Our target was a reverse transcriptase zinc-binding domain-containing protein from Quercus, possibly just one domain of it: MCLPKVKGGLGFRDLKTFNLALLAKQGWRLHTNTNSLVHRVLKAKYFSNSDFLNAEIGNKPSFAWRSIMSAKTIVQHGYRWEVEDGSAISIVHDKWMSQPSTFRITSIPHGIPIDARVSSLIDPQLGIWKLDLIQYYFNPIDALAILSIPISPRSPKDRVIWAYNPKGRFTVRSAYKLAHSLSPNLDQSETSNDQADRKFWKVLWSLNVPNKVKSFAWR

The starting design was a 90-residue minibinder: MVTLEELLEGILRQSEKADESGRKLIEALARPDYDPEGRREAEKYTRILREMADLMKEYLKEDDRVEEDEEAEQKLDEKLLEQNRRIIRL

Predicted starting complex, target first:
């Protein structure tokens, strides 16, 4: 079947991207579900002094840990903070804005400590933004965006949400789409996957195999 | 009714079959003479990849549909630790 556009097909790049999306699910669960047995085991072994997003690969990573860390970039691109009381969120460093490219403020405000928390911008009794403070310290684009963030007077704890789902829920499909859009960068960042992958595909495509094999690979 | 865990297990089994079939294909194609075994191994490999791709499509569809269930997620977490050893290491 020769169509100008292959519908619903998964090629070999799509298989690798699916694998990365599944690894991203593991990374997401490691970052957000700290009560699981899987989290306790992996934290004790690989990131005992940090959370997952700030974890380093370490000196002697297992194949499994190296694989999960290869998908860390997907998690880093797709998470953001949902502001509630603002006490867990760094104004300057954390992703708490709704703008989809970075989810961060666009410029560092003068006069605010580099480690200041978003809670310092919220009136704790009224549960509203401190309008005058925000307008004084932030550029107009950031100030408008901040003032547009809904916050609850109930002041529950801040939480991490998945930015690529309307309900903030991680799904493998949304991570797959994100990973597909990042594909060139991820391919260059993966050492354990690069060498074996390229060698195998070079051999396969250099051999005189039926076009049917190549055609299905691109579906 | 097929669960995400069952779909993932199916994907992992096809990935293991693809690894073994791919190895046999490379061996068959490395031989100096034309070998009908190489054609048969290529057809087998293609079939395995298509079946795996169909399971992956079903996984994406089901994952988007299901509600959060912490017990089911914990089971899936444990199986997902196997994925990088069992998914195709192409």
């Amino acid at each position: 079947m020769c169509l100008p556009k292959v519908k619903g097909g998964l090629g070999f790049r799509d298989l690798k991207t699916f694998n990365l999306a599944l690894l991203a699910k593991q990374g997401w669960r490691l970052h957000t579900n700290t009560n699981s047995l899987v989290h306790r085991v992996l934290k004790a072994k690989y990131f005992s002094n940090s959370d997952f997003l700030n974890a380093e690969i370490g000196n002697k990573p297992s194949f499994a840990w190296r694989s999960i860390m290869s998908a860390k970039t997907i998690v880093q691109h797709g998470y953001r903070w949902e502001v509630e009381d603002g006490s867990a969120i760094s104004i300057v460093h954390d992703k708490w804005m709704s703008q989809p490219s970075t989810f961060r403020i666009t410029s560092i405000p003068h006069g605010i400590p580099i480690d200041a928390r978003v809670s310092s911008l919220i009136d704790p009794q009224l549960g509203i933004w401190k309008l005058d403070l925000i307008q004084y310290y932030f550029n107009p684009i950031d100030a408008l965006a901040i003032l547009s963030i809904p916050i609850s007077p109930r002041s529950p704890k801040d939480r991490v949400i998945w930015a690529y789902n309307p309900k903030g829920r991680f799904t493998v499909r949304s991570a797959y789409k994100l990973a597909h859009s990042l594909s060139p960068n991820l391919d260059q960042s993966e050492t354990s996957n690069d060498q074996a992958d390229r060698k195998f595909w070079k051999v396969l495509w250099s051999l005189n195999v039926p076009n049917k094999v190549k055609s299905f690979a691109w579906r | 009714m097929v669960t995400l865990e069952e779909l993932l297990e199916g994907i992992l089994r096809q990935s293991e079959k693809a690894d073994e079939s791919g190895r046999k294909l490379i061996e068959a194609l490395a031989r100096p003479d034309y070998d009908p075994e190489g054609r048969r191994e290529a057809e087998k490999y293609t079939r395995i990849l298509r079946e795996m791709a169909d399971l992956m499509k079903e996984y994406l569809k089901e994952d988007d549909r299901v509600e959060e269930d912490e017990e089911a997620e914990q089971k899936l977490d444990e199986k997902l630790l196997e994925q990088n050893r069992r998914i195709i290491r192409l």

The site was mostly helical. The binder's second and third helices made most of the contacts, covering a hydrophobic patch around target Leu15, Phe18, Leu22 and Val172 and pairing acidic side chains with target Lys25, Arg29 and Arg173. Every structure and binding outcome I describe was computed, not measured. A script chose the changes, and each trial was compared with the best design so far, which I'll call the reference.

Trial 1 was D19E+I26V, in the binder's first helix, where neither Asp19 nor Ile26 had a steady target contact. The variant was a far poorer predicted binder and could not be placed reliably on the target. Both changes were conservative, and the contacts did not explain the loss.

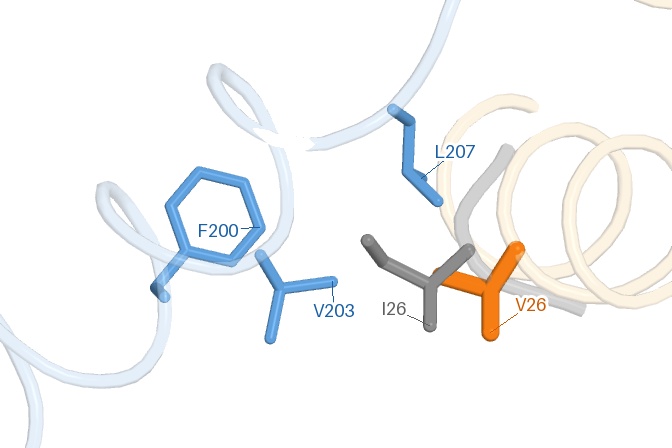
I26V laid onto the reference pose, with the old side chain gray, the new one orange, and target Phe200, Val203 and Leu207 blue. These views use one predicted model apiece and draw its polar contacts as dashes; only those that persist from model to model count as bonds in the text.

Trial 2 brought A42G+D63N to the second helix. Binder Ala42 had no steady partner, while Asp63 formed a salt bridge with target Lys25 and both touched target Val172 and hydrogen-bonded to its backbone. The pair was predicted to be severely damaging, and no dependable pose emerged. Glycine may have loosened the helix, or the lost charge may have mattered.

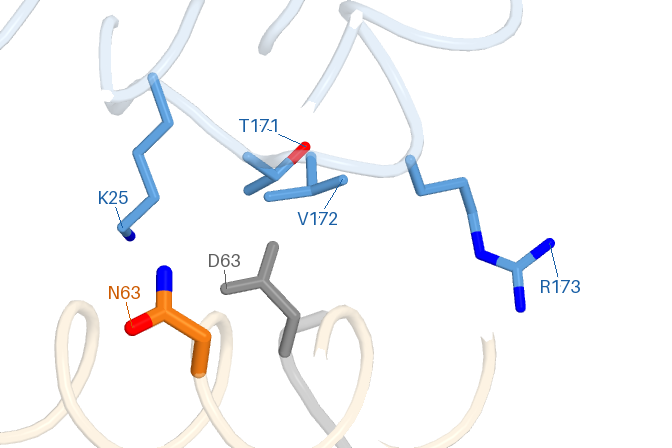
D63N on the reference pose, near target Lys25, Val172 and Arg173.

Trial 3 took D19E alone, lengthening a binder side chain that had no steady hold on the target. It underperformed badly in silico, with no reliable placement. So this change was enough to hurt the starting design, for reasons the contacts did not reveal.

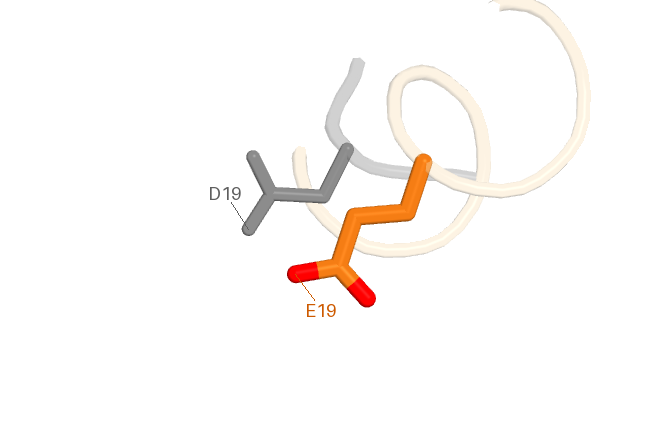
D19E on the reference pose, with no target residue close enough to draw.

Trial 4 was Q83E+L90S. Binder Gln83, in the third helix, hydrogen-bonded to target Asn19 and Gln26 and lay against target Leu22 and Leu23; the binder's terminal Leu90 touched target Phe12. The result was far inferior by the score, and its pose was uncertain. A charge beside leucines or a lost hydrophobic contact could each have been responsible.

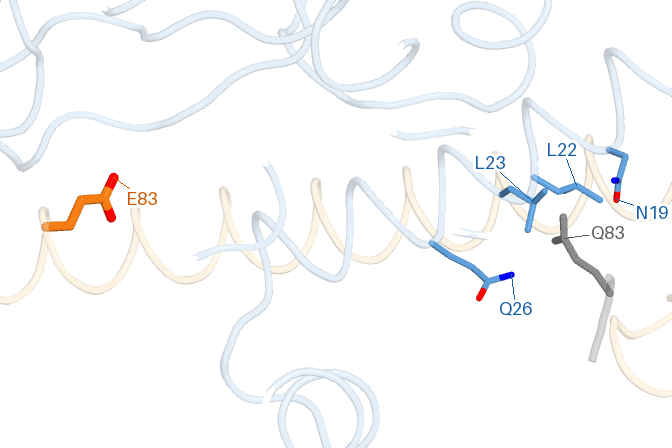
Q83E on the reference pose, among target Asn19, Leu22, Leu23 and Gln26.

In trial 5, Y45F+I88F replaced binder Tyr45, which rested on target Phe12 from the second helix, and Ile88, which had no steady contact from the third. This was a poorer predicted binder. The pose shifted, binder Phe45 met target Leu204, and Phe88 found no lasting partner. Binder Gln83 lost a hydrogen bond to target Asn19, and binder Asn84 left target Ala64. Those losses may explain the decline, though neither change could be singled out.

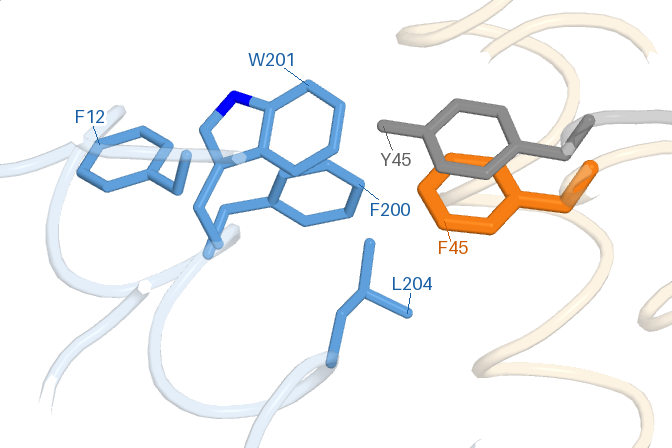
Y45F with target Phe12, Phe200, Trp201 and Leu204.

Trial 6, D63P+N84F, changed binder Asp63, the partner of target Lys25 and Val172, and binder Asn84, which touched target Ala64. It was predicted to destabilize the complex greatly, leaving no trustworthy pose. Proline could have distorted the helix while removing the salt bridge, or the bulky phenylalanine could have crowded the interface.

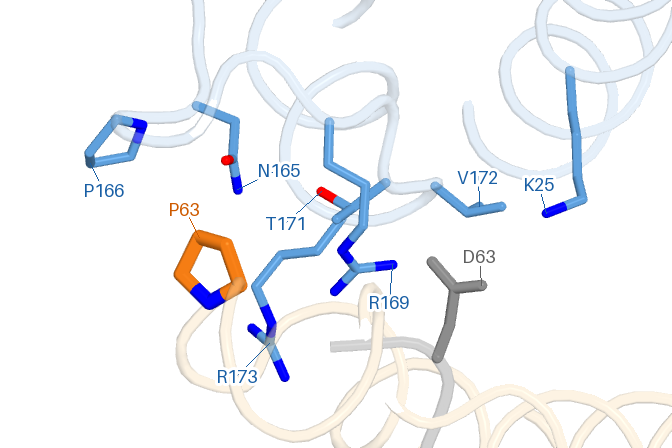
D63P on the reference pose, near target Lys25, Arg169, Val172 and Arg173.

Trial 7 was K57L+D63A. Alongside Asp63, it replaced binder Lys57, which hydrogen-bonded to the backbone of target Gly8 and lay along target Gly9 and Leu10. The variant was far inferior by the score and had no settled placement. Asp63 replacements had repeatedly fared badly, suggesting that its carboxylate mattered, but each had come with another change.

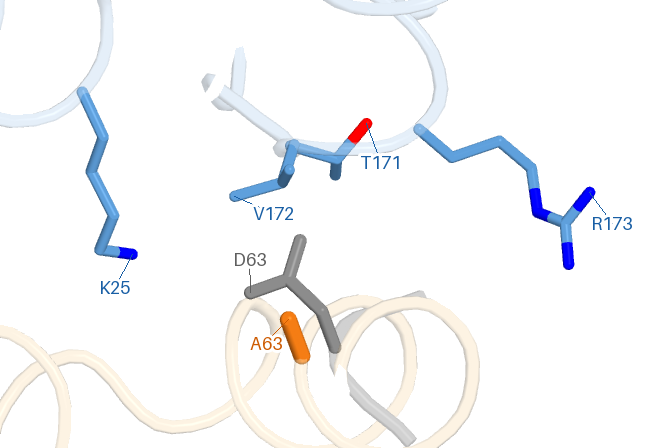
D63A on the reference pose, near target Lys25, Val172 and Arg173.

Trial 8, L90H, altered only the binder's terminal leucine, which touched target Phe12. It was predicted to be highly damaging, and the binder's position became uncertain. Histidine, like the earlier serine, is more polar than leucine, so this pose may have needed a hydrophobic end.

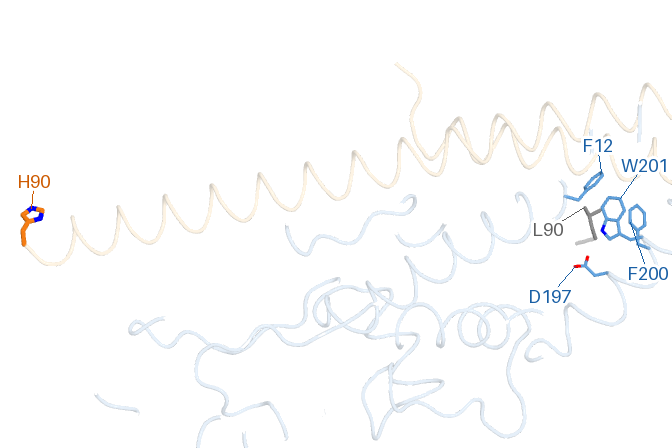
L90H on the reference pose, near target Phe12, Phe200 and Trp201.

Trial 9 was Q83T, shortening the binder side chain that reached target Asn19, Leu22, Leu23 and Gln26. It outperformed the reference in silico and was carried forward. Thr83 itself made no steady contact. The pose shifted, bringing binder Tyr45 onto target Phe200 and binder Arg85 onto target Phe63, while binder Leu80 lost its backbone hydrogen bond to target Gln26. Perhaps a smaller, uncharged residue let the helices settle more favorably.

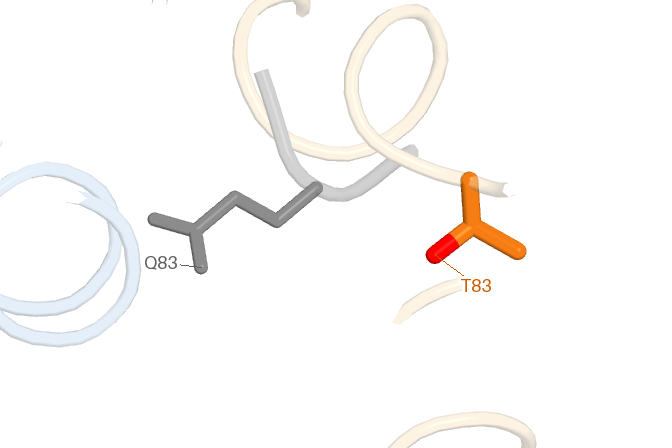
Q83T, with the old binder laid onto the new pose.

Trial 10, L8Y, changed a leucine in the binder's first helix that only grazed target Leu22. The variant was a much poorer predicted binder. Tyr8 hydrogen-bonded to target Asn19 and pressed against Leu22, but in a different pose. The larger ring probably did not fit the previous arrangement.

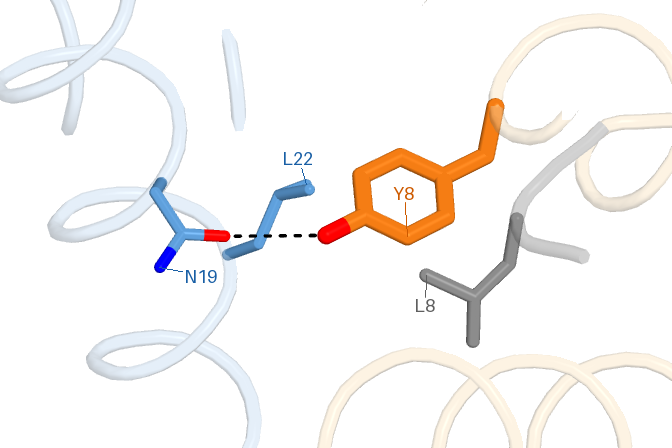
L8Y with target Asn19 and Leu22.

Trial 11 was L80S, where the binder's third helix leaned on target Gln26. It was predicted to destabilize the complex severely, and no clear pose remained. Serine was probably too small and polar to fill the leucine's place.

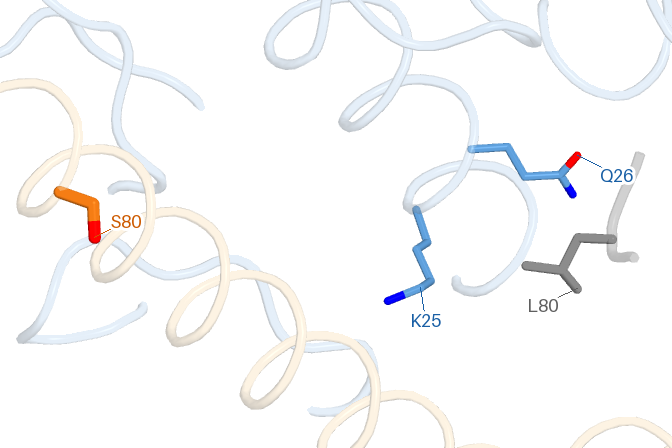
L80S on the reference pose, beside target Lys25 and Gln26.

In trial 12, L25D replaced binder Leu25, a first-helix residue that now lay against target Phe200. It underperformed heavily in silico and could not be positioned with confidence. A carboxylate against that ring would likely have shed water without gaining a charged partner.

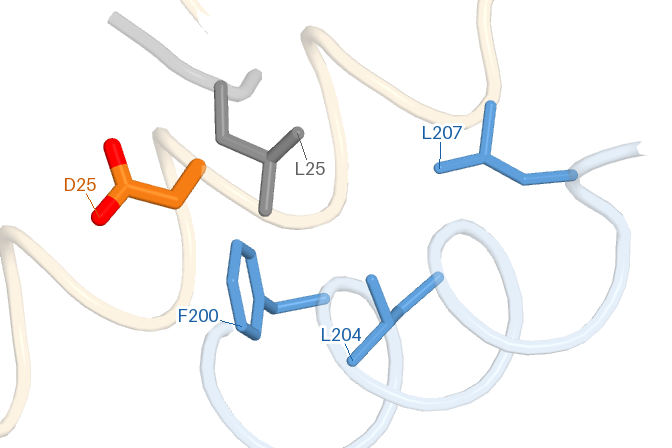
L25D on the reference pose, near target Phe200, Leu204 and Leu207.

Trial 13 repeated D19E+I26V, now with Thr83 present. Binder Asp19 still had no steady contact, while Ile26 touched target Phe200. The pair was predicted to be advantageous, and both changes joined the reference. Neither new side chain held a steady contact, but the backbone of binder Ile88 gained a hydrogen bond to target Asn19. That hardly explained the reversal from trial 1, though the pose shift accompanying Q83T may have altered what these positions could accept.

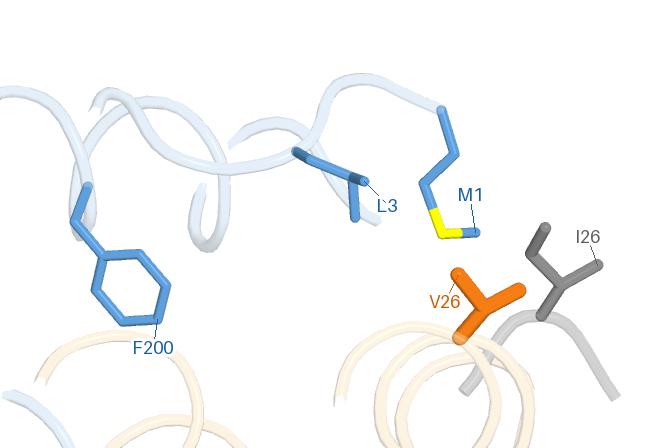
I26V with target Met1, Leu3 and Phe200.

Trial 14 was D33E, in a binder loop position with no steady target contact. By the score, it was far inferior. Glu33 also lacked a partner. Elsewhere, binder Asp63 regained its salt bridge to target Lys25, but binder Leu76 and Leu80 came away from that lysine, and binder Glu73 lost its packing against target Arg29. Any effect of the loop was presumably indirect.

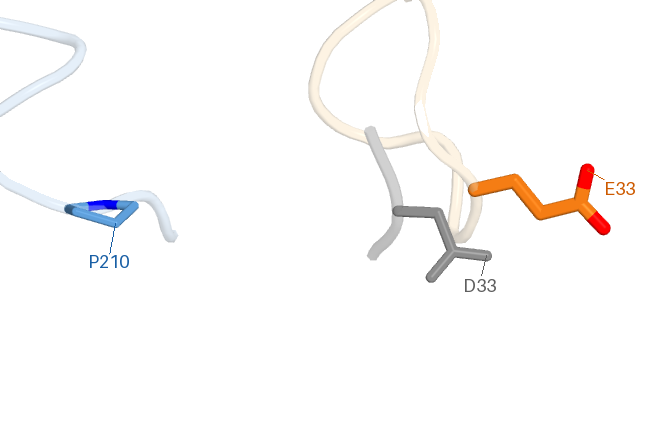
D33E with target Pro210.

Trial 15, L60M, changed a second-helix leucine that nestled against target Phe18, Val172 and Arg173. The variant was a better predicted binder and became the reference. Met60 kept those neighbors and also reached target Tyr176. As the pose shifted, binder Ala18, Leu25 and Val26 met target Phe12, Trp201 and Leu3, respectively. In exchange, binder Asp64 and Glu68 lost packing against target Arg173 and Arg169, and binder Glu70 lost its salt bridge to target Arg29. Methionine's longer, flexible chain probably suited this pocket better.

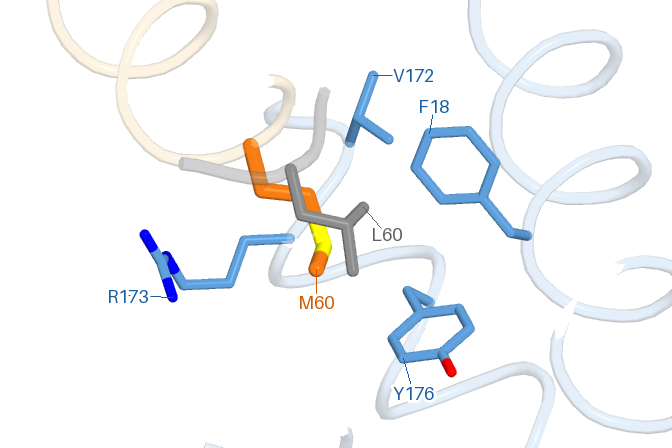
L60M with target Phe18, Val172, Arg173 and Tyr176.

Trial 16 was L80R, at a binder leucine then touching target Leu22 and Gln26. It was predicted to be very damaging, with no credible pose. Arginine may have been repelled by target Lys25 and Arg29, and together with the serine result, this suggested a need for a hydrophobic side chain.

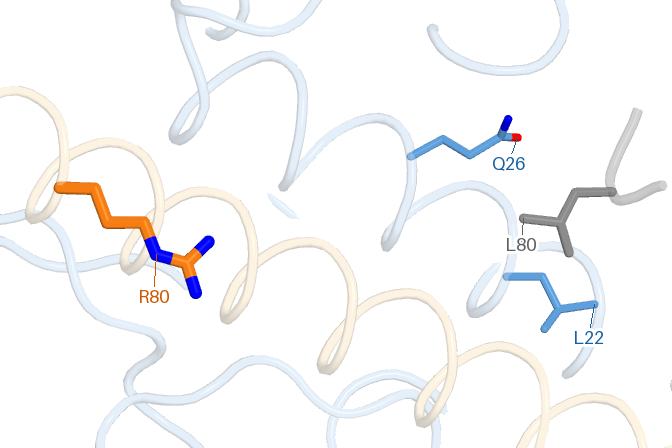
L80R on the reference pose, beside target Leu22 and Gln26.

Trial 17, I87L, swapped isomers where the binder's third helix touched target Leu15 and Asn19. It underperformed in silico. Leu87 kept both neighbors, while binder Asp77 gained contact with target Gln26 and binder Met52 lost contact with target Gly11. Isoleucine's branching may have fitted better, but the contacts gave no clear explanation.

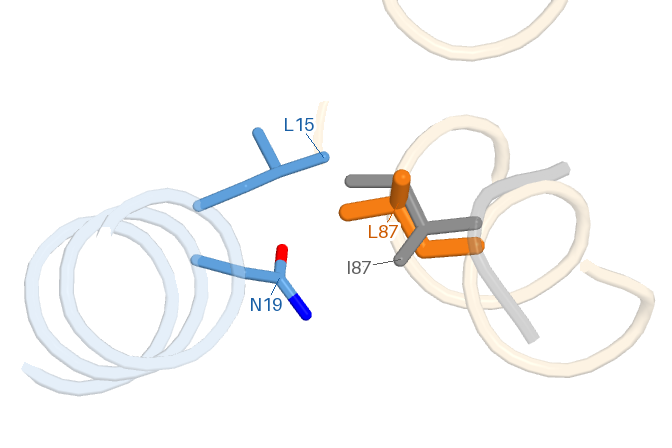
I87L with target Leu15 and Asn19.

The best design overall came from trial 15 and carried D19E+I26V+L60M+Q83T. It was a far better predicted binder than the start, with a confidently modelled interface, and its sequence was: MVTLEELLEGILRQSEKAEESGRKLVEALARPDYDPEGRREAEKYTRILREMADLMKEYMKEDDRVEEDEEAEQKLDEKLLETNRRIIRL

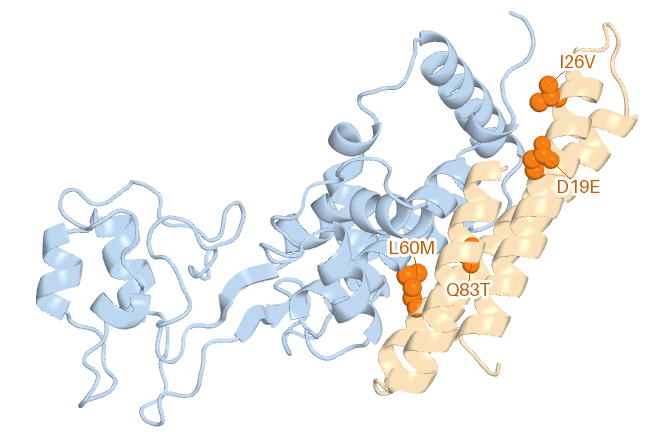
The final complex, with the target pale blue, the binder pale orange, and side chains that differ from the start as orange spheres.

So what did this target want? The predictions favored a hydrophobic center, with binder Ile11, Met56, Tyr59 and Met60 around target Phe18, and methionine preferred to leucine at position 60. They also favored binder Leu80 against target Leu22 and Gln26, binder Ile87 against target Leu15 and Asn19, and binder Leu25 against target Trp201 and Leu204.

Around that center, the best model used acidic binder side chains: Asp63 for target Lys25, Asp64 for target Arg173, and Glu73 and Asp77 for target Arg29, although none was tested alone. At binder position 83, the predictions preferred a small threonine to a well-connected glutamine.

They argued against polar or charged replacements for binder Leu25, Leu80 and Leu90, and against tyrosine at position 8 or glutamate at 33. They also favored judging each change in its context, since D19E+I26V was predicted to be severely damaging with Gln83 and advantageous with Thr83.